# Editing a nanobody against a bacterial histidine phosphatase family protein

The surface covered by this nanobody, on a bacterial histidine phosphatase family protein, consisted mostly of loops, with helices alongside. It offered leucine-rich patches, exposed backbone groups and scattered charges of both signs.

Target sequence: MSRTLYLLRHGQTRYNAELRLQGRCNSELTAKGEAQALAMGASLAKLLAEPADWTLYASPLGRARQTAERVCQQLGLDQARIVWDERLVELGMGEWESRRVPELLAAHPELDLEQPDWYLQAPEGESFQSIQGRALSWLQDERIAERAIVVSHGLFGAMLRGAYADLDYTTTWLQELPQDAFFKLSGGRIERIPC

Starting nanobody: DVQLVESGGGLVQPGGSLRLSCAASGFTSSDYEMGWFRQAPGKEREFIGAILWDTGEAYYAISERGRFTISRDNSKNTLYLQMNSLRPEDTAVYYCAADPASDYSGIAREFAKYWGQGTLVTVSS

Modelled complex:
Amino acid sequence: MSRTLYLLRHGQTRYNAELRLQGRCNSELTAKGEAQALAMGASLAKLLAEPADWTLYASPLGRARQTAERVCQQLGLDQARIVWDERLVELGMGEWESRRVPELLAAHPELDLEQPDWYLQAPEGESFQSIQGRALSWLQDERIAERAIVVSHGLFGAMLRGAYADLDYTTTWLQELPQDAFFKLSGGRIERIPC
Amino acid sequence: DVQLVESGGGLVQPGGSLRLSCAASGFTSSDYEMGWFRQAPGKEREFIGAILWDTGEAYYAISERGRFTISRDNSKNTLYLQMNSLRPEDTAVYYCAADPASDYSGIAREFAKYWGQGTLVTVSS
């Protein structure tokens, strides 16, 4: 029996709007982010014949919690059923957390934003081996429901999609990180769903 | 409905200067970034730089050093690219792009949601 996953990134946050890196630190959804979370939930409500048959997994970081709660609202699901999973948190960005990208470029003139994995240069940040390991651990966990909704983050979501589709390193890092679309993962394929 | 329209391209002599414009419309807030890209014949499109619309802060590709300046005029909703000391190698179609602001600088990675149709710059004697 094949597993079906819907993979969502949280809605826009205040730090997203400021070009400020988050990682493990949190900022709240903006009004636009709230609308995005509701739109993703509404889109899922049209796709799922029986929302109650689906299990929602979420990163415990506040912005993902806020998004998961809005998705539950649109699906008519009890928020108490959300399964929090620490493996779903964003790439740790260490000393770069809460720093604005223009400020980082001023402090690090050698930093090349066109390098697809530039986030890994953060001092005290999470390694590629660590974030990839979390994604593989989650995908390989037989306790995860056959019908799953996952509310996570941009870079972790890219790692999960990369592992699912067996993408090479560079292709994995070059994936888009949308907040106005989500992905369906089933049958070894990834489908982009705009909302 | 967001639309981006570039203008100001044309023929210019080596060593010359040119200012490109990108008229933007349809944005409902100021929480986006805009940027410039170019694509020379037979080459991949490359990032030049971007600006956070709200603050006016610009940043540039590491390969782009000092000849190009990005600015914007809030009252006209217009992005500018000032290009100086032009060389034949700068011949390309120049594109304006926009994307909601993101902590991952998605526009630098060519994930911009909105694109103009481009304006041709030819640097030749």

All structures and effects on binding described here were computed, so they are plausible predictions rather than measurements. Numbering runs sequentially along each chain, without an antibody scheme. Target residues are labelled as such, and all others belong to the nanobody. Each variant was made from, and compared with, the parent sequence, meaning the best design up to that point.

1. Asp31Trp + Phe111Thr underperformed the parent sequence by a wide margin in silico. Asp31 in CDR1 had formed a salt bridge with target Lys32 and a hydrogen bond with target Gln12, while Phe111 in CDR3 had rested on target Leu174, Gln175 and Glu176. The variant could not be placed reliably, perhaps for lack of the charge, the phenyl ring or both.

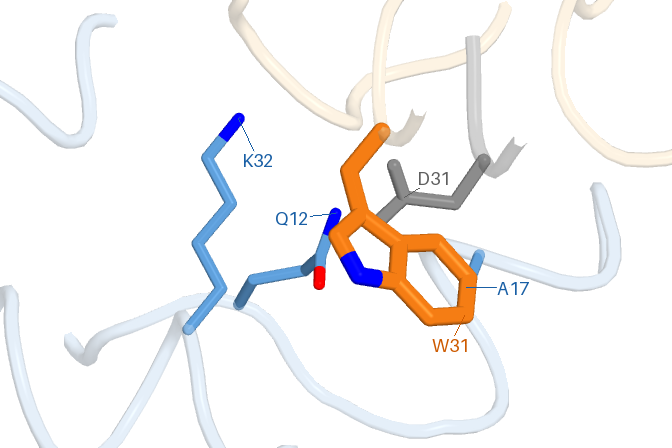
Asp31Trp near target Gln12, Ala17 and Lys32, with the old side chain gray, the new one orange and target residues blue. In every panel, a dashed line is a polar contact in that particular model; some don't hold up in repeat predictions, and the text doesn't count them.

2. Glu33Val + Phe111Tyr underperformed in silico. Val33 in CDR1 still touched target Leu19, but Tyr111 lost contact with target Gln175. Elsewhere, Asp103 lost its links to target Arg9, Asn16 and Leu21, suggesting that CDR3 had shifted.

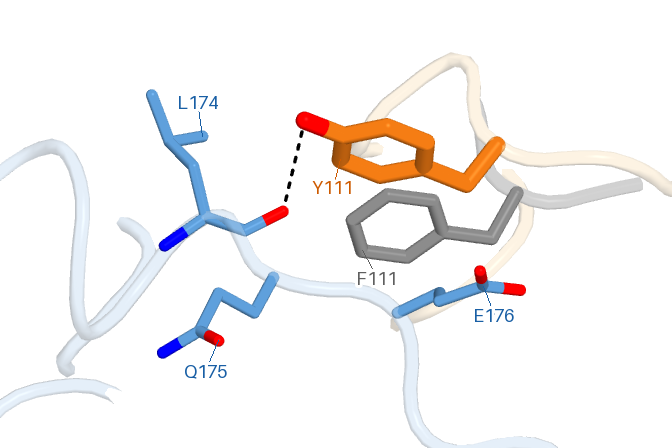
Phe111Tyr beside target Leu174, Gln175 and Glu176.

3. With Asp103Ser + Phe111Tyr, the nanobody underperformed in silico. In CDR3, serine gave up aspartate's salt bridge to target Arg9 and bonded to the backbone of target Arg20. Tyr111 bonded to the backbone of target Leu174 but left target Glu176, and Tyr104 lost its hydrogen bond to target Glu90. The gains apparently did not cover the losses.

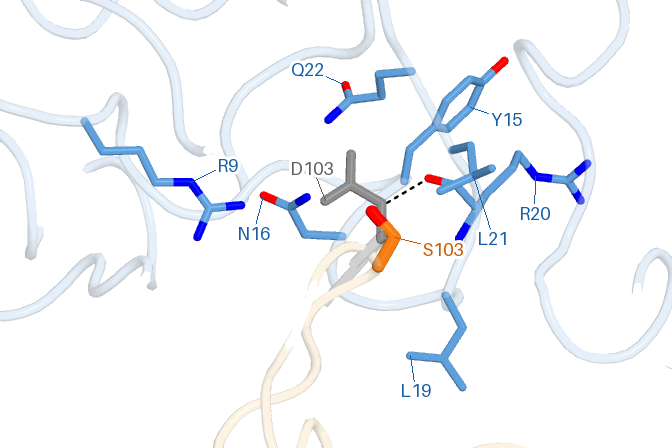
Asp103Ser among target Arg9, Asn16, Leu19 and Arg20.

4. Ala108Asn + Arg109Met heavily underperformed in silico. In CDR3, Ala108 had touched target Leu113, and Arg109 had hydrogen-bonded to target Tyr119 and the backbone of target Pro116 and Trp173. Methionine's side chain cannot donate such bonds, one possible reason why no dependable complex emerged.

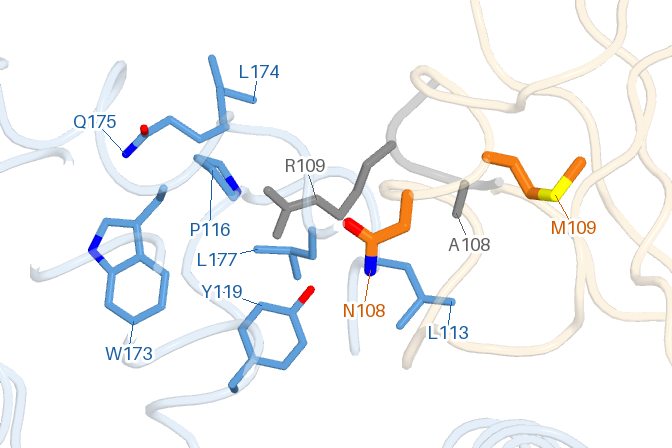
Ala108Asn + Arg109Met laid onto the parent's pose, near target Leu113, Pro116, Tyr119 and Trp173.

5. The variant Ser105Arg + Phe111Gly greatly underperformed in silico, and its placement was uncertain. Ser105 in CDR3 had only grazed target Leu113. Arginine may have crowded that spot, while glycine removed the ring that had covered target Leu174 through Glu176.

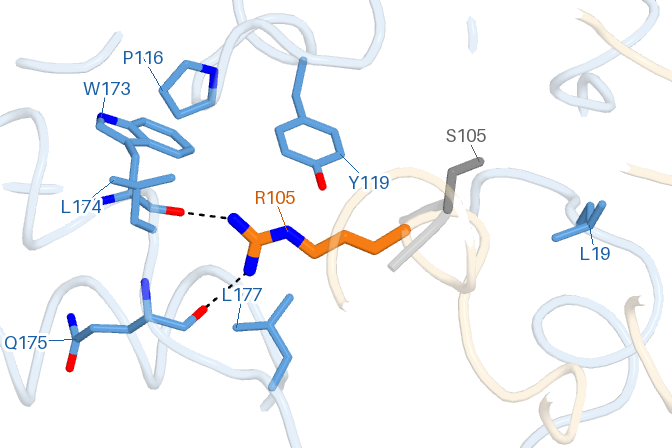
Ser105Arg with target Pro116, Tyr119 and Trp173.

6. Ser102Glu + Lys113Tyr, both in CDR3, underperformed severely in silico. Ser102 had shared a backbone hydrogen bond with target Asn16, and Lys113 had paired with target Asp180. The new contacts could not be trusted, but both edits made the loop more negative, which may have been unwelcome near that aspartate.

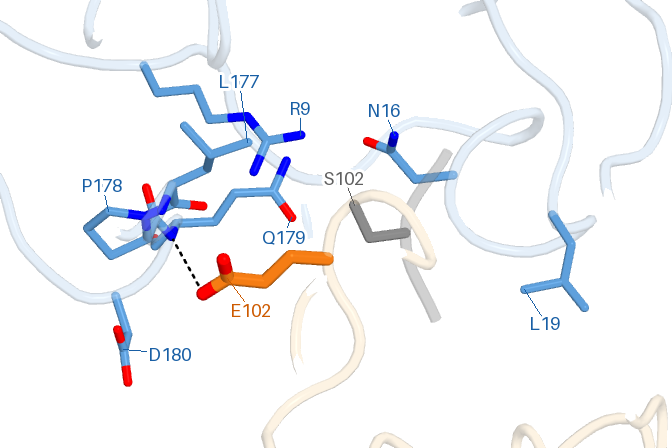
Ser102Glu near target Arg9, Asn16 and Asp180.

7. Combining Tyr59Phe + Asp103Trp gave a variant that underperformed sharply in silico, with no clear binding arrangement. Tyr59 in CDR2 had lain against target Leu105 and Leu113, which phenylalanine could plausibly do too. Tryptophan seemed the harsher change, replacing a small partner of target Arg9, Asn16 and Gln22, but its effect was not isolated.

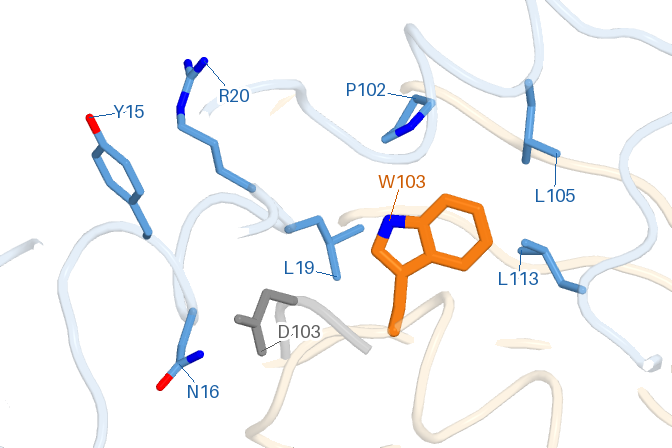
Asp103Trp laid onto the parent's pose, near target Tyr15, Asn16, Leu19 and Arg20.

8. Leu52Arg + Arg109Met underperformed markedly in silico and had no convincing fit. Leu52 in CDR2 had made a hydrophobic contact with target Leu19. Adding a charge there, losing Arg109's hydrogen-bond donors, or both could account for the result.

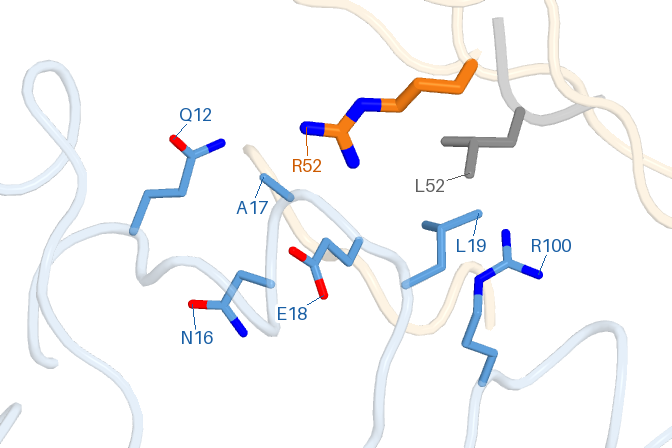
Leu52Arg near target Glu18, Leu19 and Arg100.

9. Asp103Ser + Ala108Val outperformed the parent sequence in silico, and both edits were carried forward. Ser103 lacked the salt bridge to target Arg9 but hydrogen-bonded to target Asn16 and the backbone of target Tyr15 and Arg20. The larger Val108 reached target Glu114 as well as target Leu113, while Arg109 exchanged its bond to target Tyr119 for bonds to the backbone of target Leu113 and Gln115. Since variant 3 also carried Asp103Ser, the accompanying edit evidently mattered.

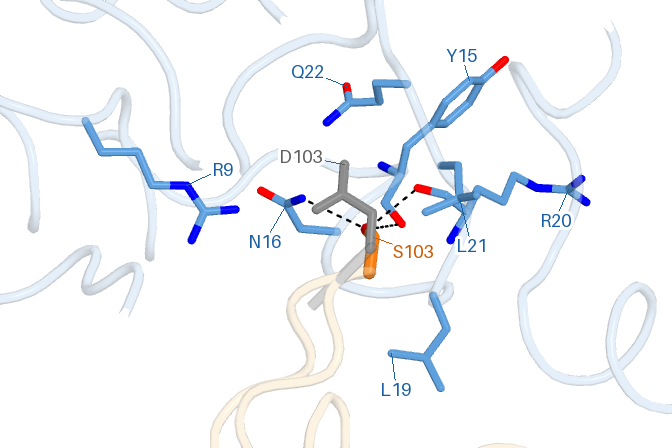
Asp103Ser among target Arg9, Tyr15, Asn16 and Arg20.

10. Tyr59Arg + Ala101Ile greatly underperformed the new parent sequence in silico, leaving its position in doubt. Arginine put a charge where tyrosine had met target Leu105 and Leu113. In CDR3, branched isoleucine may have been too large for alanine's place against target Ala17.

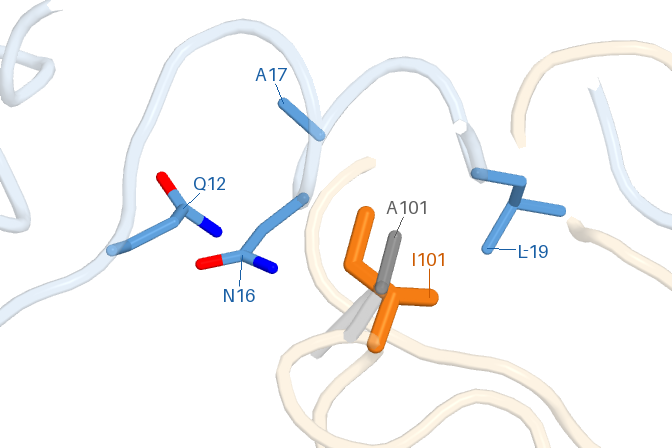
Ala101Ile beside target Gln12, Asn16, Ala17 and Leu19.

11. Tyr59Gly + Ser103Ile underperformed by a large margin in silico and yielded no reliable complex. Glycine removed the ring facing target Leu105 and Leu113, and isoleucine removed a small hydroxyl group beside target Asn16 and Arg20. Either loss could have been responsible.

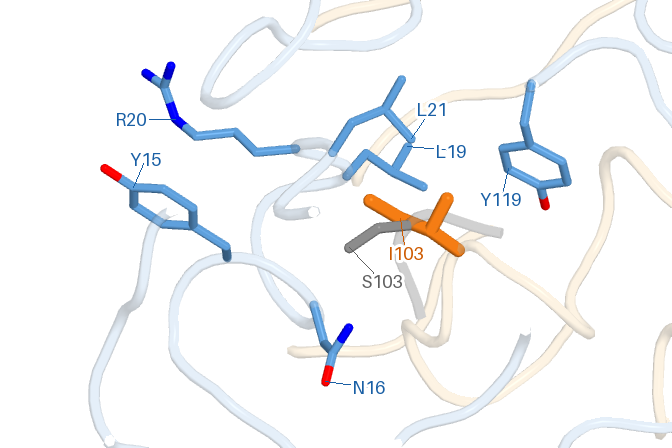
Ser103Ile with target Tyr15, Asn16, Leu19 and Arg20.

12. Carrying Asp31Val + Ser102Asn, the nanobody heavily underperformed in silico. Valine could not replace Asp31's salt bridge to target Lys32, and asparagine may have disturbed the bonds from Ser102 to target Arg9 and Asn16. The modelled arrangement was too uncertain to distinguish these possibilities.

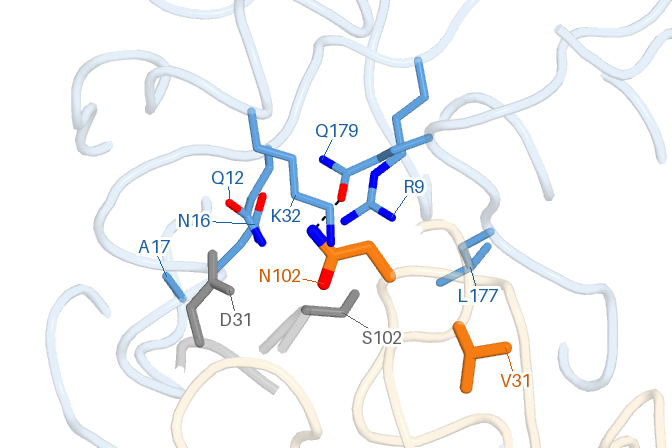
Asp31Val + Ser102Asn near target Arg9, Gln12, Asn16 and Lys32.

13. Pro100Leu + Lys113Gly underperformed severely in silico, without a settled placement. Pro100 in CDR3 had only brushed target Gln12 and Lys32, whereas Lys113 had formed a salt bridge with target Asp180. Besides removing that charge, the edits may have loosened the loop.

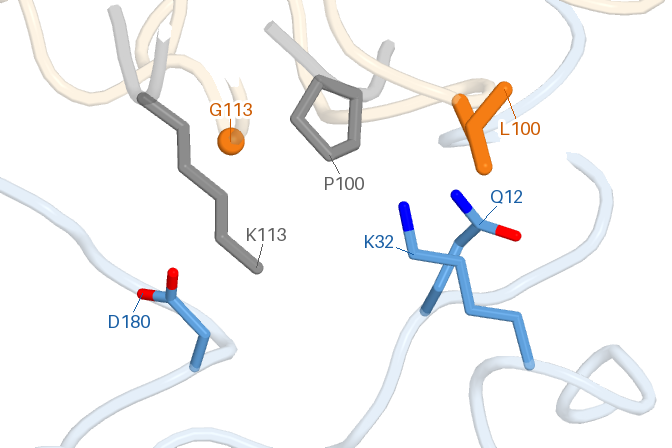
Pro100Leu + Lys113Gly with target Gln12, Lys32 and Asp180.

14. The pair Ser105Lys + Arg109Lys underperformed sharply in silico and gave no trustworthy contacts. In the parent, Ser105 had hydrogen-bonded to target Trp118, and Arg109 to the backbone of target Leu113, Gln115 and Pro116. Lysine may have been too long at 105, and at 109 it preserved the charge without arginine's broad array of donors.

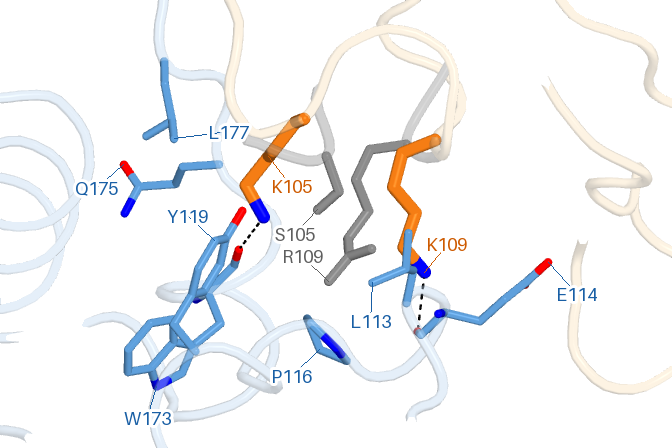
Ser105Lys + Arg109Lys near target Leu113, Pro116, Tyr119 and Trp173.

15. Glu57Asp + Pro100Asp outperformed in silico and became the parent sequence. In CDR2, the shorter Asp57 retained a salt bridge to target Arg100 and contact with target Pro102. Asp100 gained a salt bridge to target Lys32, which also bonded to Ser29. These gains may have outweighed Asp100's closeness to the like-charged target Asp180 and the loss of Asp31's bond to target Gln12.

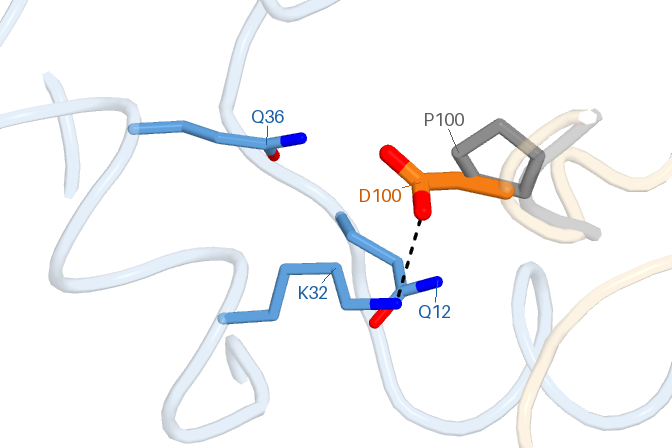
Pro100Asp beside target Gln12, Lys32 and Gln36.

16. Asp57Phe + Phe111His underperformed markedly in silico, with no dependable fit. Phenylalanine could not form Asp57's salt bridge with target Arg100. Histidine, smaller and more polar than Phe111, may also have sat less well against target Gln175 and Glu176.

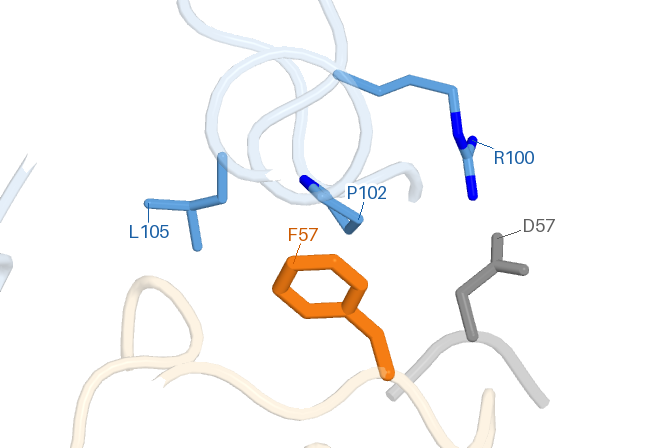
Asp57Phe near target Arg100, Pro102 and Leu105.

17. With Ala101Pro + Val108Ala, the design underperformed in silico. Pro101 preserved alanine's backbone bond to target Gln12 and its contact with target Ala17. Ala108, however, lost target Leu113 and scarcely reached target Glu114, while Arg109 lost its bonds to the backbone of target Leu113 and Gln115. Valine may therefore have been supporting its neighbour.

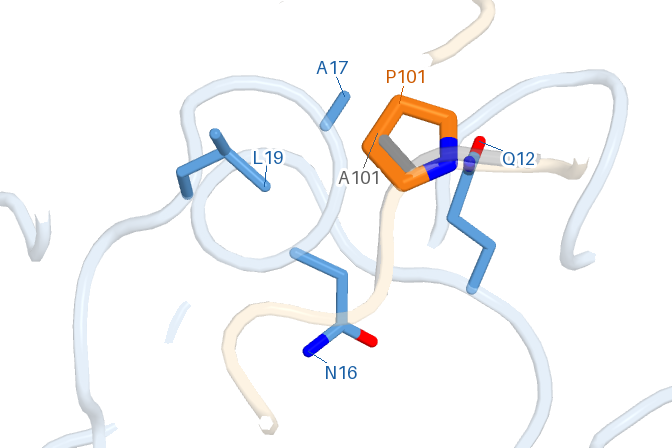
Ala101Pro beside target Gln12, Asn16, Ala17 and Leu19.

18. Ala101Pro + Glu110Gly outperformed the parent sequence in silico, and both edits were kept. Pro101 again preserved alanine's contacts, and position 110 in CDR3 had no lasting contact before or after. Asp31 regained its bond to target Gln12, while Ser29 lost its bond to target Lys32. These contacts did not explain the improvement, which may have come from loop shape or charge.

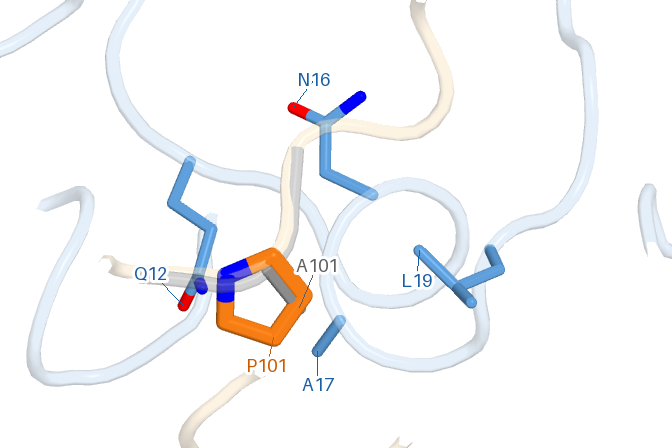
Ala101Pro with target Gln12, Asn16, Ala17 and Leu19.

Variant 18 was the best overall and far outperformed the starting nanobody in silico. It carried Glu57Asp + Pro100Asp + Ala101Pro + Asp103Ser + Ala108Val + Glu110Gly, and its interface was predicted with confidence.

Final nanobody: DVQLVESGGGLVQPGGSLRLSCAASGFTSSDYEMGWFRQAPGKEREFIGAILWDTGDAYYAISERGRFTISRDNSKNTLYLQMNSLRPEDTAVYYCAADDPSSYSGIVRGFAKYWGQGTLVTVSS

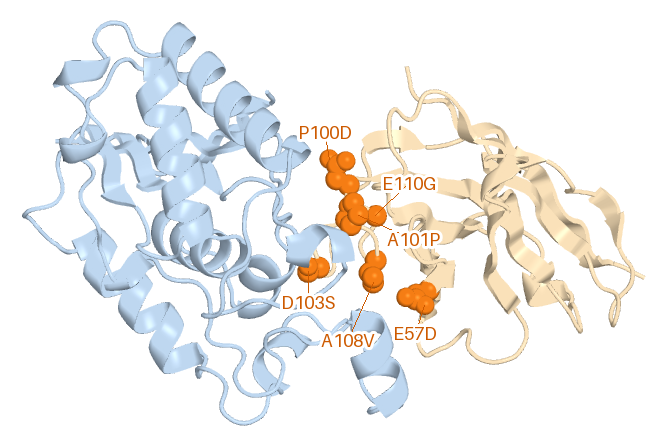
The final complex, with the target pale blue, the nanobody pale orange and side chains that differ from the start as orange spheres.

Against this target, the predictions favored complementary charges: Asp31 and Asp100 facing target Lys32, an acid at 57 facing target Arg100, and Lys113 facing target Asp180. In CDR3, they favored compact residues at 101 to 103 along target Asn16 through Arg20, serine at 105 beside target Trp118, valine at 108 against target Leu113 and Glu114, and arginine at 109 bonding to the target backbone. Hydrophobic and aromatic contact came from Leu52, Tyr59, Phe111 and the unedited Tyr104, which lay among target Leu21, Tyr119, Leu155 and Leu177.

The predictions disfavored variants that put bulk at 101 to 103 or 105, removed the charges at 31, 57 or 113, or replaced Tyr59, Arg109 or Phe111. Because edits always came in pairs, these preferences remain inferences, but together they point to a binder with matched charges and a close-fitting CDR3 whose small side chains leave room for hydrogen bonds to the target backbone.